Point mutations in a minibinder against ribosomal protein uL10

The starting design was a 68-residue minibinder that laid two helices against a largely helical, leucine-rich surface of bacterial large ribosomal subunit protein uL10.

Target sequence: MERHEKEQAVADLHGVFRDVQTAVVAEYKGLSVAELDALRRELREVGGRYRVAKNSLVSLAVEGTPYLSLKELLTGQNGLVLGYGEAVDLAKAVTRYAKEHEQLTIKGGVTEGQFLDATQIEALASLPSRDALRAQLLGLLSQPATQLAGVLAAPASQLARVLNARQEQTDAQASPQANGADA

Starting design: DVKILIIYLTLLLEVVKELKEYYEDELEELEEEGDPDDEEEIEEIKTKIRIAESMIEMIEEMLKELKQ

Predicted starting complex, target first:
């Protein structure tokens, strides 16, 4: 690759990193055309894209951006999972794909200037989406004012537990432990 | 994980602010119409706005503490 062509490719990638909200580095090994098409289709649904670029070009392109820490991940054959929409949705899509396709392994990423390792990307994927949170909060706020008085008295840490406990309580109600038949 | 909790609380804060604005718009419409049959609904919406404001304050305080 000529020096001029390399400089143009780095400039193009630098522009991409300025525009995205989230970037995830994934190592790939022998993705078929059909598997790549499936990944691109799933990512498109959440405002994401998949792009392959040489590690040396990516390493130069992230300089001067919030994605600098991605340089530590650029070993082996990597692709970039790029998100222009919600980080949680991107994490869910790429994590689901990686669980179904061992050819792709999540190495880590950056969102909102924060470096996340592979385990943290999986944790991000487990968070409720914006739409799910909107539905949970609408459900909470639809209760009569007398039931909501307890929410006003709770510290913020207990509010987060209440929202999570409603989800866990639904799962526990499906469990035989709540039925007490086998005690 | 602190980083994941910060991301979660930031998203939650944004959604609560959106819902507060939604209820504020509803309240404004009802008060402009001035229908006396809506008085109970107006008071319920005012209560929901106060709850959303309390949630915003609590979440902002948690985020401040986590980012120390």
């Amino acid at each position: 690759m000529e020096r001029h062509e390399k400089e143009q490719a780095v400039a193009d990638l630098h522009g991409v990193f300025r525009d995205v909200q989230t970037a995830v580095v994934a190592e790939y090994k022998g993705l078929s055309v059909a598997e790549l098409d499936a990944l691109r289709r799933e990512l498109r649904e959440v405002g994401g894209r998949y792009r392959v670029a040489k590690n040396s070009l990516v390493s130069l392109a992230v300089e001067g951006t919030p994605y600098l820490s991605l340089k530590e991940l650029l070993t082996g054959q990597n692709g970039l999972v790029l998100g222009y929409g919600e980080a949680v949705d991107l994490a869910k899509a790429v994590t689901r794909y990686a669980k179904e396709h061992e050819q792709l392994t999540i190495k880590g990423g950056v969102t909102e200037g924060q470096f996340l390792d592979a385990t943290q990307i999986e944790a991000l994927a487990s968070l409720p989406s914006r739409d799910a949170l909107r539905a949970q909060l609408l459900g909470l706020l639809s209760q009569p004012a007398t039931q909501l008085a307890g929410v006003l008295a709770a510290p913020a840490s207990q509010l987060a537990r209440v929202l999570n406990a409603r989800q866990e309580q639904t799962d526990a109600q499906a469990s035989p432990q709540a039925n007490g038949a086998d005690a | 994980d602190v980083k994941i909790l910060i991301i979660y609380l930031t998203l939650l804060l944004e959604v609560v602010k959106e819902l507060k604005e939604y209820y504020e718009d509803e309240l404004e419409e009802l008060e402009e119409e001035g229908d006396p049959d809506d008085e109970e609904e107006i008071e319920e919406i005012k209560t929901k706005i106060r709850i959303a404001e309390s949630m915003i304050e609590m979440i902002e305080e948690m985020l401040k503490e986590l980012k120390q």

On the binder's first helix, I4, Y8, L11, V15, L19 and Y23 followed a hydrophobic track from target L116 to L141, while E14 and E18 formed salt bridges with target arginines. On the second helix, I51, M55, M58 and M62 covered target residues between L141 and L159.

All structures and binding effects here are model predictions, and experiments might show otherwise. Each candidate carried one binder mutation and was compared with the template, the best design up to that point.

1. T47V was evaluated for its effect on binding, and the prediction was neutral. The threonine, on the second helix, had no steady contact, whereas valine leaned on target A145. This small hydrophobic contact apparently added little, and the starting design remained the template.

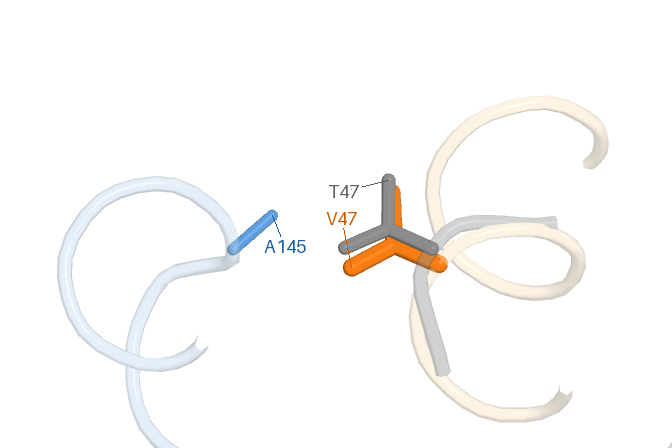
T47V beside target A145, with the old side chain in gray, the new one in orange and the target in blue. In every panel, a dashed line is a polar contact in that particular model; the description keeps to bonds found in a majority of the models.

2. With M58S, the target was predicted to be held more tightly. The second-helix methionine had rested on target P155, while serine only grazed A156, and the binder shifted its pose. The local contacts did not explain the gain, though removing a bulky side chain may have let the helix settle better. M58S was carried forward.

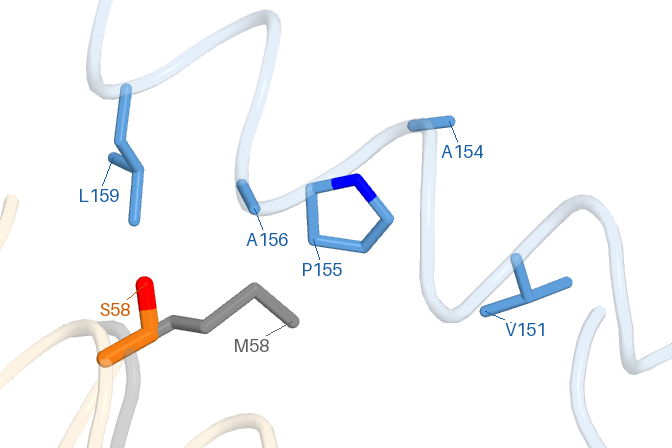
M58S with target V151, A154, P155, A156 and L159.

3. Here E14S kept predicted binding steady. On the first helix, a salt bridge to target R130 became a hydrogen bond, and binder V15 gained contact with the same arginine. A neutral polar partner seemed sufficient, but the template kept E14.

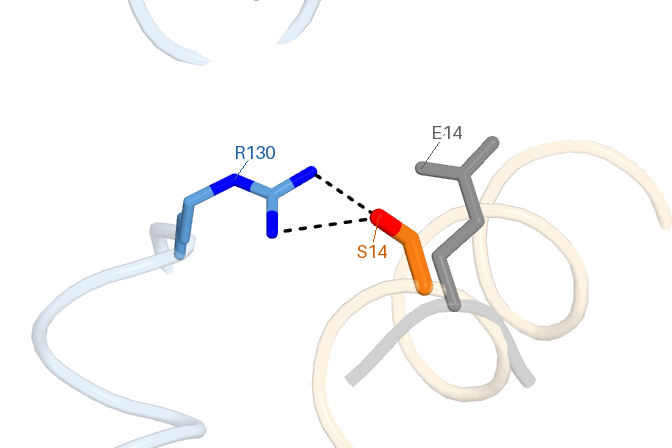
E14S with target R130.

4. S54A was tried, and binding held steady, per the model. Neither serine nor alanine made a lasting target contact from this second-helix position, so losing the hydroxyl probably mattered little. S54 stayed.

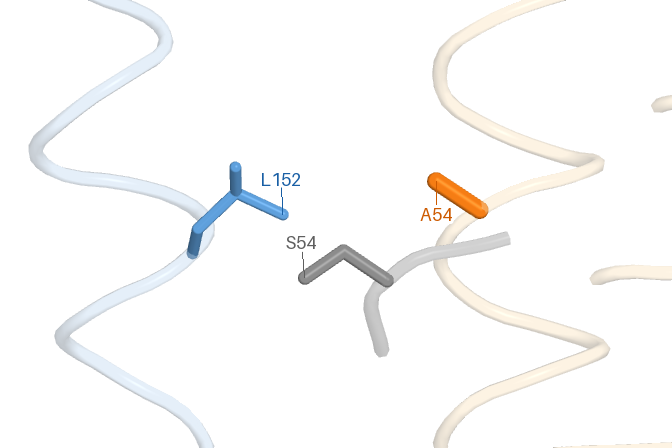
S54A with target L152.

5. T47I was assessed, and the computed call was neutral. In this template the threonine already touched target A145, and isoleucine did likewise. Binder M55 picked up target L159, without a clear benefit, and the mutation was set aside.

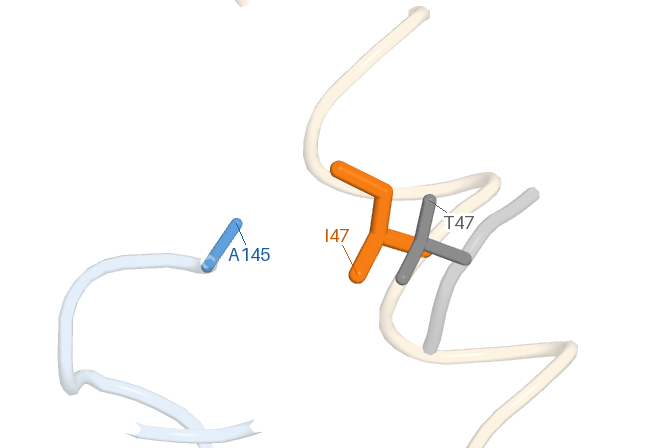
T47I with target A145.

6. With V2N, the target was expected to be held about equally tightly. Near the start of the first helix, valine had only brushed target R166, and asparagine found no steady partner. Binder D1 also stopped resting against target Q120, suggesting that this contact was dispensable. The template was unchanged.

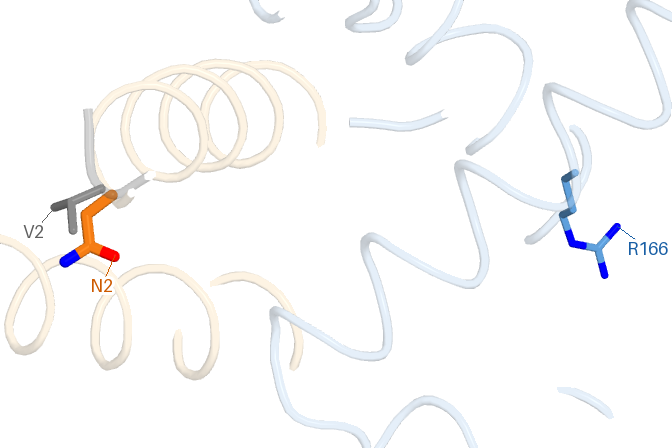
V2N with target R166.

7. Here L12I left modelled binding about level. The first-helix leucine had been only loosely in touch with target L133 and L137, whereas isoleucine nestled against L133, A160 and L163. Either hydrophobic shape seemed to suit the site, and L12 was retained.

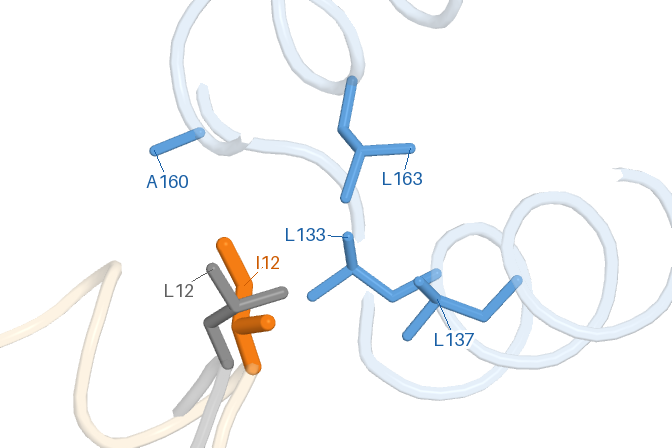
L12I with target L133, L137, A160 and L163.

8. K3E was tried, and binding dropped, per the model. Early in the first helix, lysine had hydrogen-bonded to the backbone of target F115 and lain against L116. Glutamate touched Q114 instead. It cannot donate a hydrogen bond to a backbone carbonyl as lysine can, which may explain the loss. New contacts from binder I51 and M55 did not compensate, and K3 stayed.

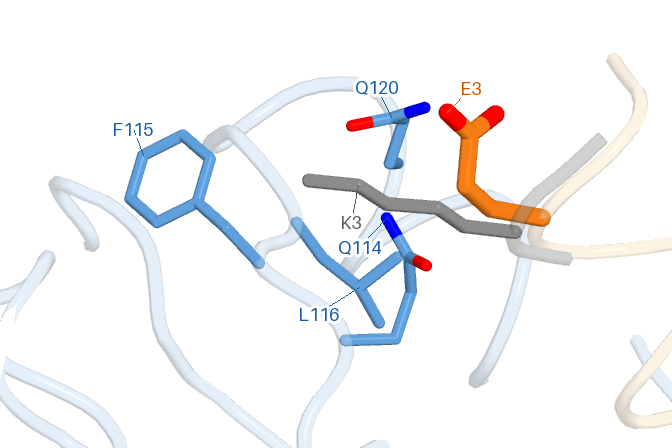
K3E with target Q114, F115, L116 and Q120.

9. E14D was evaluated, and the predicted effect was neutral. The shorter acid preserved the salt bridge to target R130. Elsewhere, binder Y8 reached target A160, L12 reached L163, and S54 hydrogen-bonded to the backbone of L152. These additions brought no clear advantage, so the template stood.

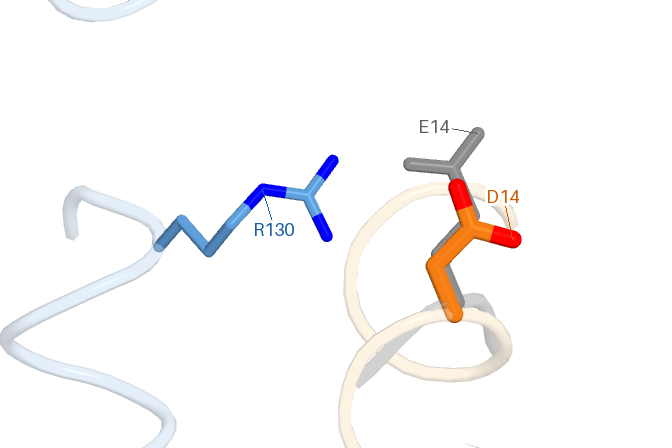
E14D with target R130.

10. With E14M, the target was predicted to be held more weakly. Methionine gave up the salt bridge and scarcely met target R130. Since serine and aspartate had both been tolerated, the position seemed to need a polar partner for the arginine, charged or not. The candidate was dropped.

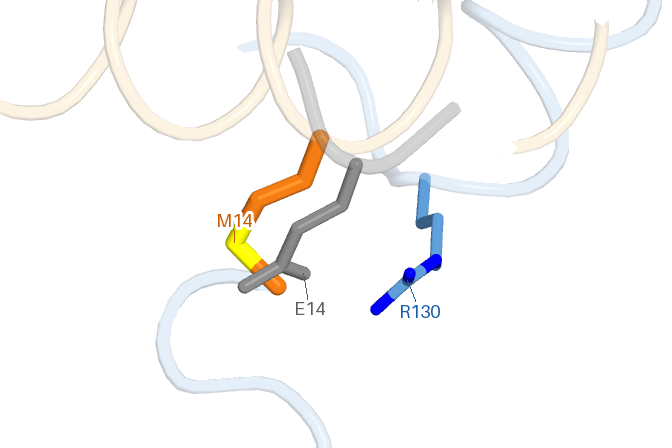
E14M with target R130.

11. Here I4L lowered computed binding. Isoleucine had fitted among target L116, Q120, A123, L124 and L127, but leucine kept only A123 and L124, and binder D1 lost its packing against Q120. The two side chains are equal in size, so the position of the branch probably mattered at this end of the first helix. I4 was kept.

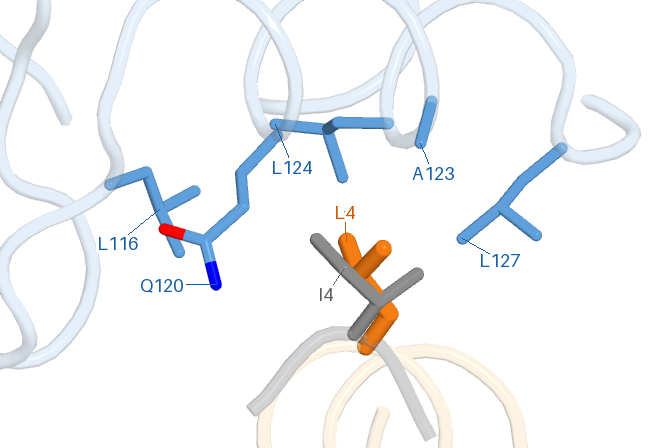
I4L with target L116, Q120, A123, L124 and L127.

12. L11E was tried, and predicted binding fell. The first-helix leucine had lain against target R130 and L133. Glutamate kept those contacts and added a salt bridge to R130, but it also came close to the like charge of target E86. Repulsion and the cost of partly burying an acid likely outweighed the new bridge, and L11 remained.

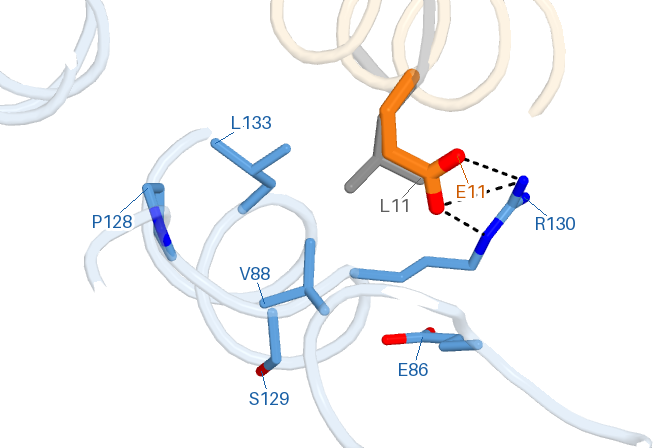
L11E with target E86, V88, P128, S129, R130 and L133.

13. K48L was assessed, and the model's call was unfavorable. From the second helix, lysine had both leaned on target L141 and hydrogen-bonded to its backbone. Leucine offered only the nonpolar contact, so losing the polar group was a plausible cause. The template kept K48.

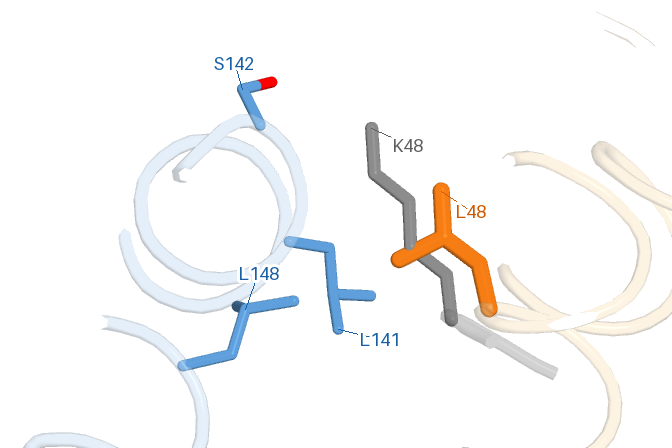
K48L with target L141, S142 and L148.

14. With L9Y, the target was expected to be held more tightly. The first-helix leucine had hardly reached target L159, whereas tyrosine lay against A156 and A160. Small alanines leave room for a broad ring, which may have filled a gap. Binder Y8, L12 and I51 also gained contacts with target A160, L163 and V151, respectively. L9Y joined M58S in the template.

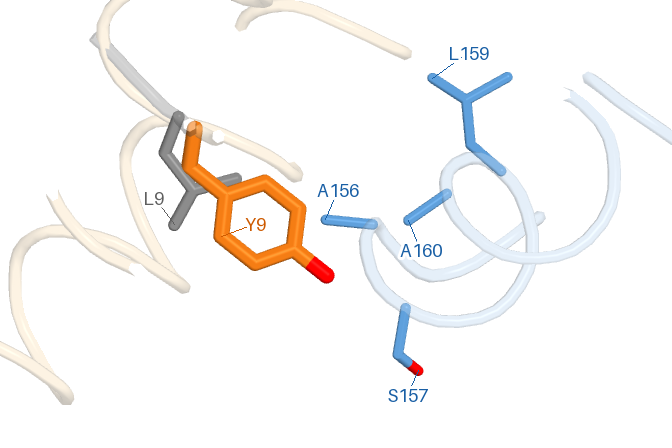
L9Y with target A156, S157, L159 and A160.

15. Here I51T kept modelled binding steady. The smaller second-helix residue retained target L141, V151 and L152 but lost L148. Binder K48 also lost its hydrogen bond to the L141 backbone, a hint that this bond alone might not explain the K48L result. Threonine's branched shape perhaps preserved enough of the fit, but I51 stayed.

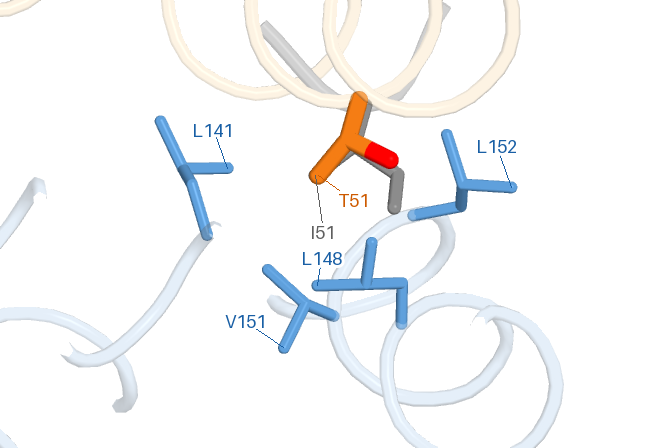
I51T with target L141, L148, V151 and L152.

16. L5R was tried, and binding was essentially unchanged, per the model. The first-helix leucine had touched A183, the last residue of the target chain, while arginine had no stable partner and binder I4 made contact with target L116. Touching a likely mobile chain end seemed to be worth little. The mutation was not adopted.

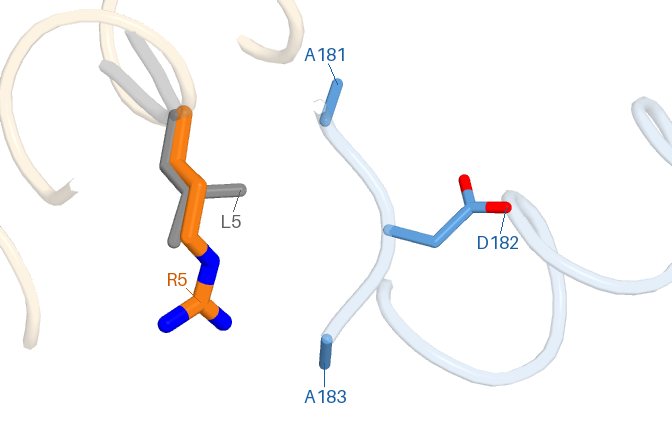
L5R with target A181, D182 and A183.

17. T47I was evaluated again, now alongside Y9, and the prediction was neutral. Both side chains met target A145. As with valine and isoleucine earlier, a more hydrophobic residue offered no evident gain, and T47 remained.

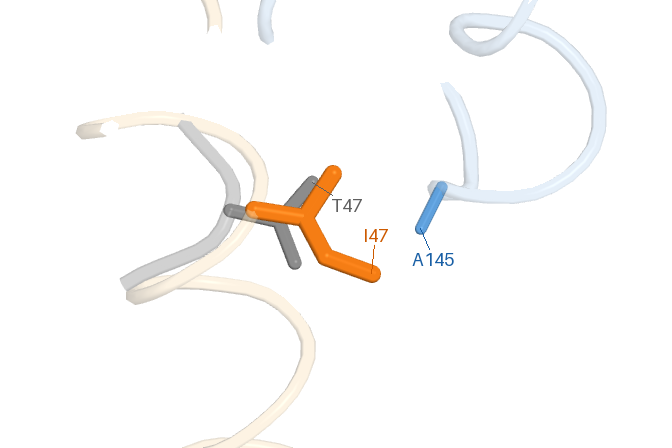
T47I with target A145.

18. With M55V, the target was predicted to be held more weakly. Methionine had stretched from the second helix to target L137, V151 and L159, while valine merely grazed L152. Binder Y9, L12 and I51 also lost contact with target A156, L163 and V151, respectively. The short side chain probably left a hollow that loosened the surrounding interface, so M55 was kept.

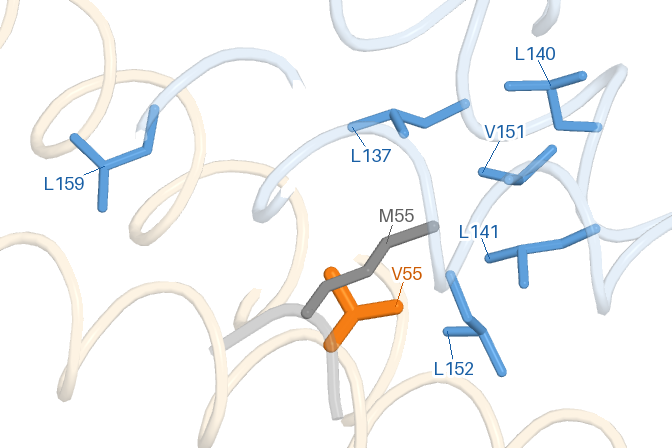
M55V with target L137, L140, L141, V151, L152 and L159.

The best design overall combined M58S+L9Y. It was predicted to bind better than the start, with a confidently modelled interface in which S58 hydrogen-bonded to the backbone of target A154 and sat against P155 and A156.

Final design: DVKILIIYYTLLLEVVKELKEYYEDELEELEEEGDPDDEEEIEEIKTKIRIAESMIESIEEMLKELKQ

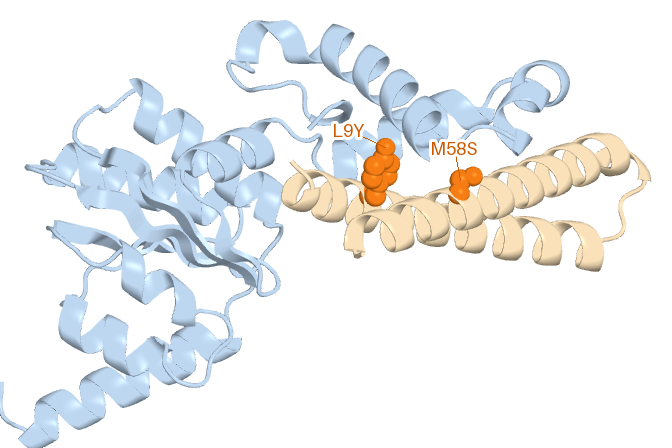
The final complex, with the target in pale blue, the binder in pale orange and the side chains that differ from the start as orange spheres.

For this target, the predictions favored a well-fitted hydrophobic face: isoleucine at binder position 4, leucine at 11 and the long reach of methionine at 55. Binder Y8, V15, V16, L19 and Y23 also lined that face but were never varied. Around target A156, the preference was for an aromatic ring at binder position 9 and a small polar residue at 58. The predictions also favored lysines at 3 and 48, within reach of the target backbone, and a polar partner for target R130 at 14. Binder positions 2, 5, 12, 47, 51 and 54 tolerated the substitutions tried. The changes they advised against were an acid at 3 or 11, a nonpolar residue at 14 or 48, leucine's different branching at 4, and a short side chain at 55.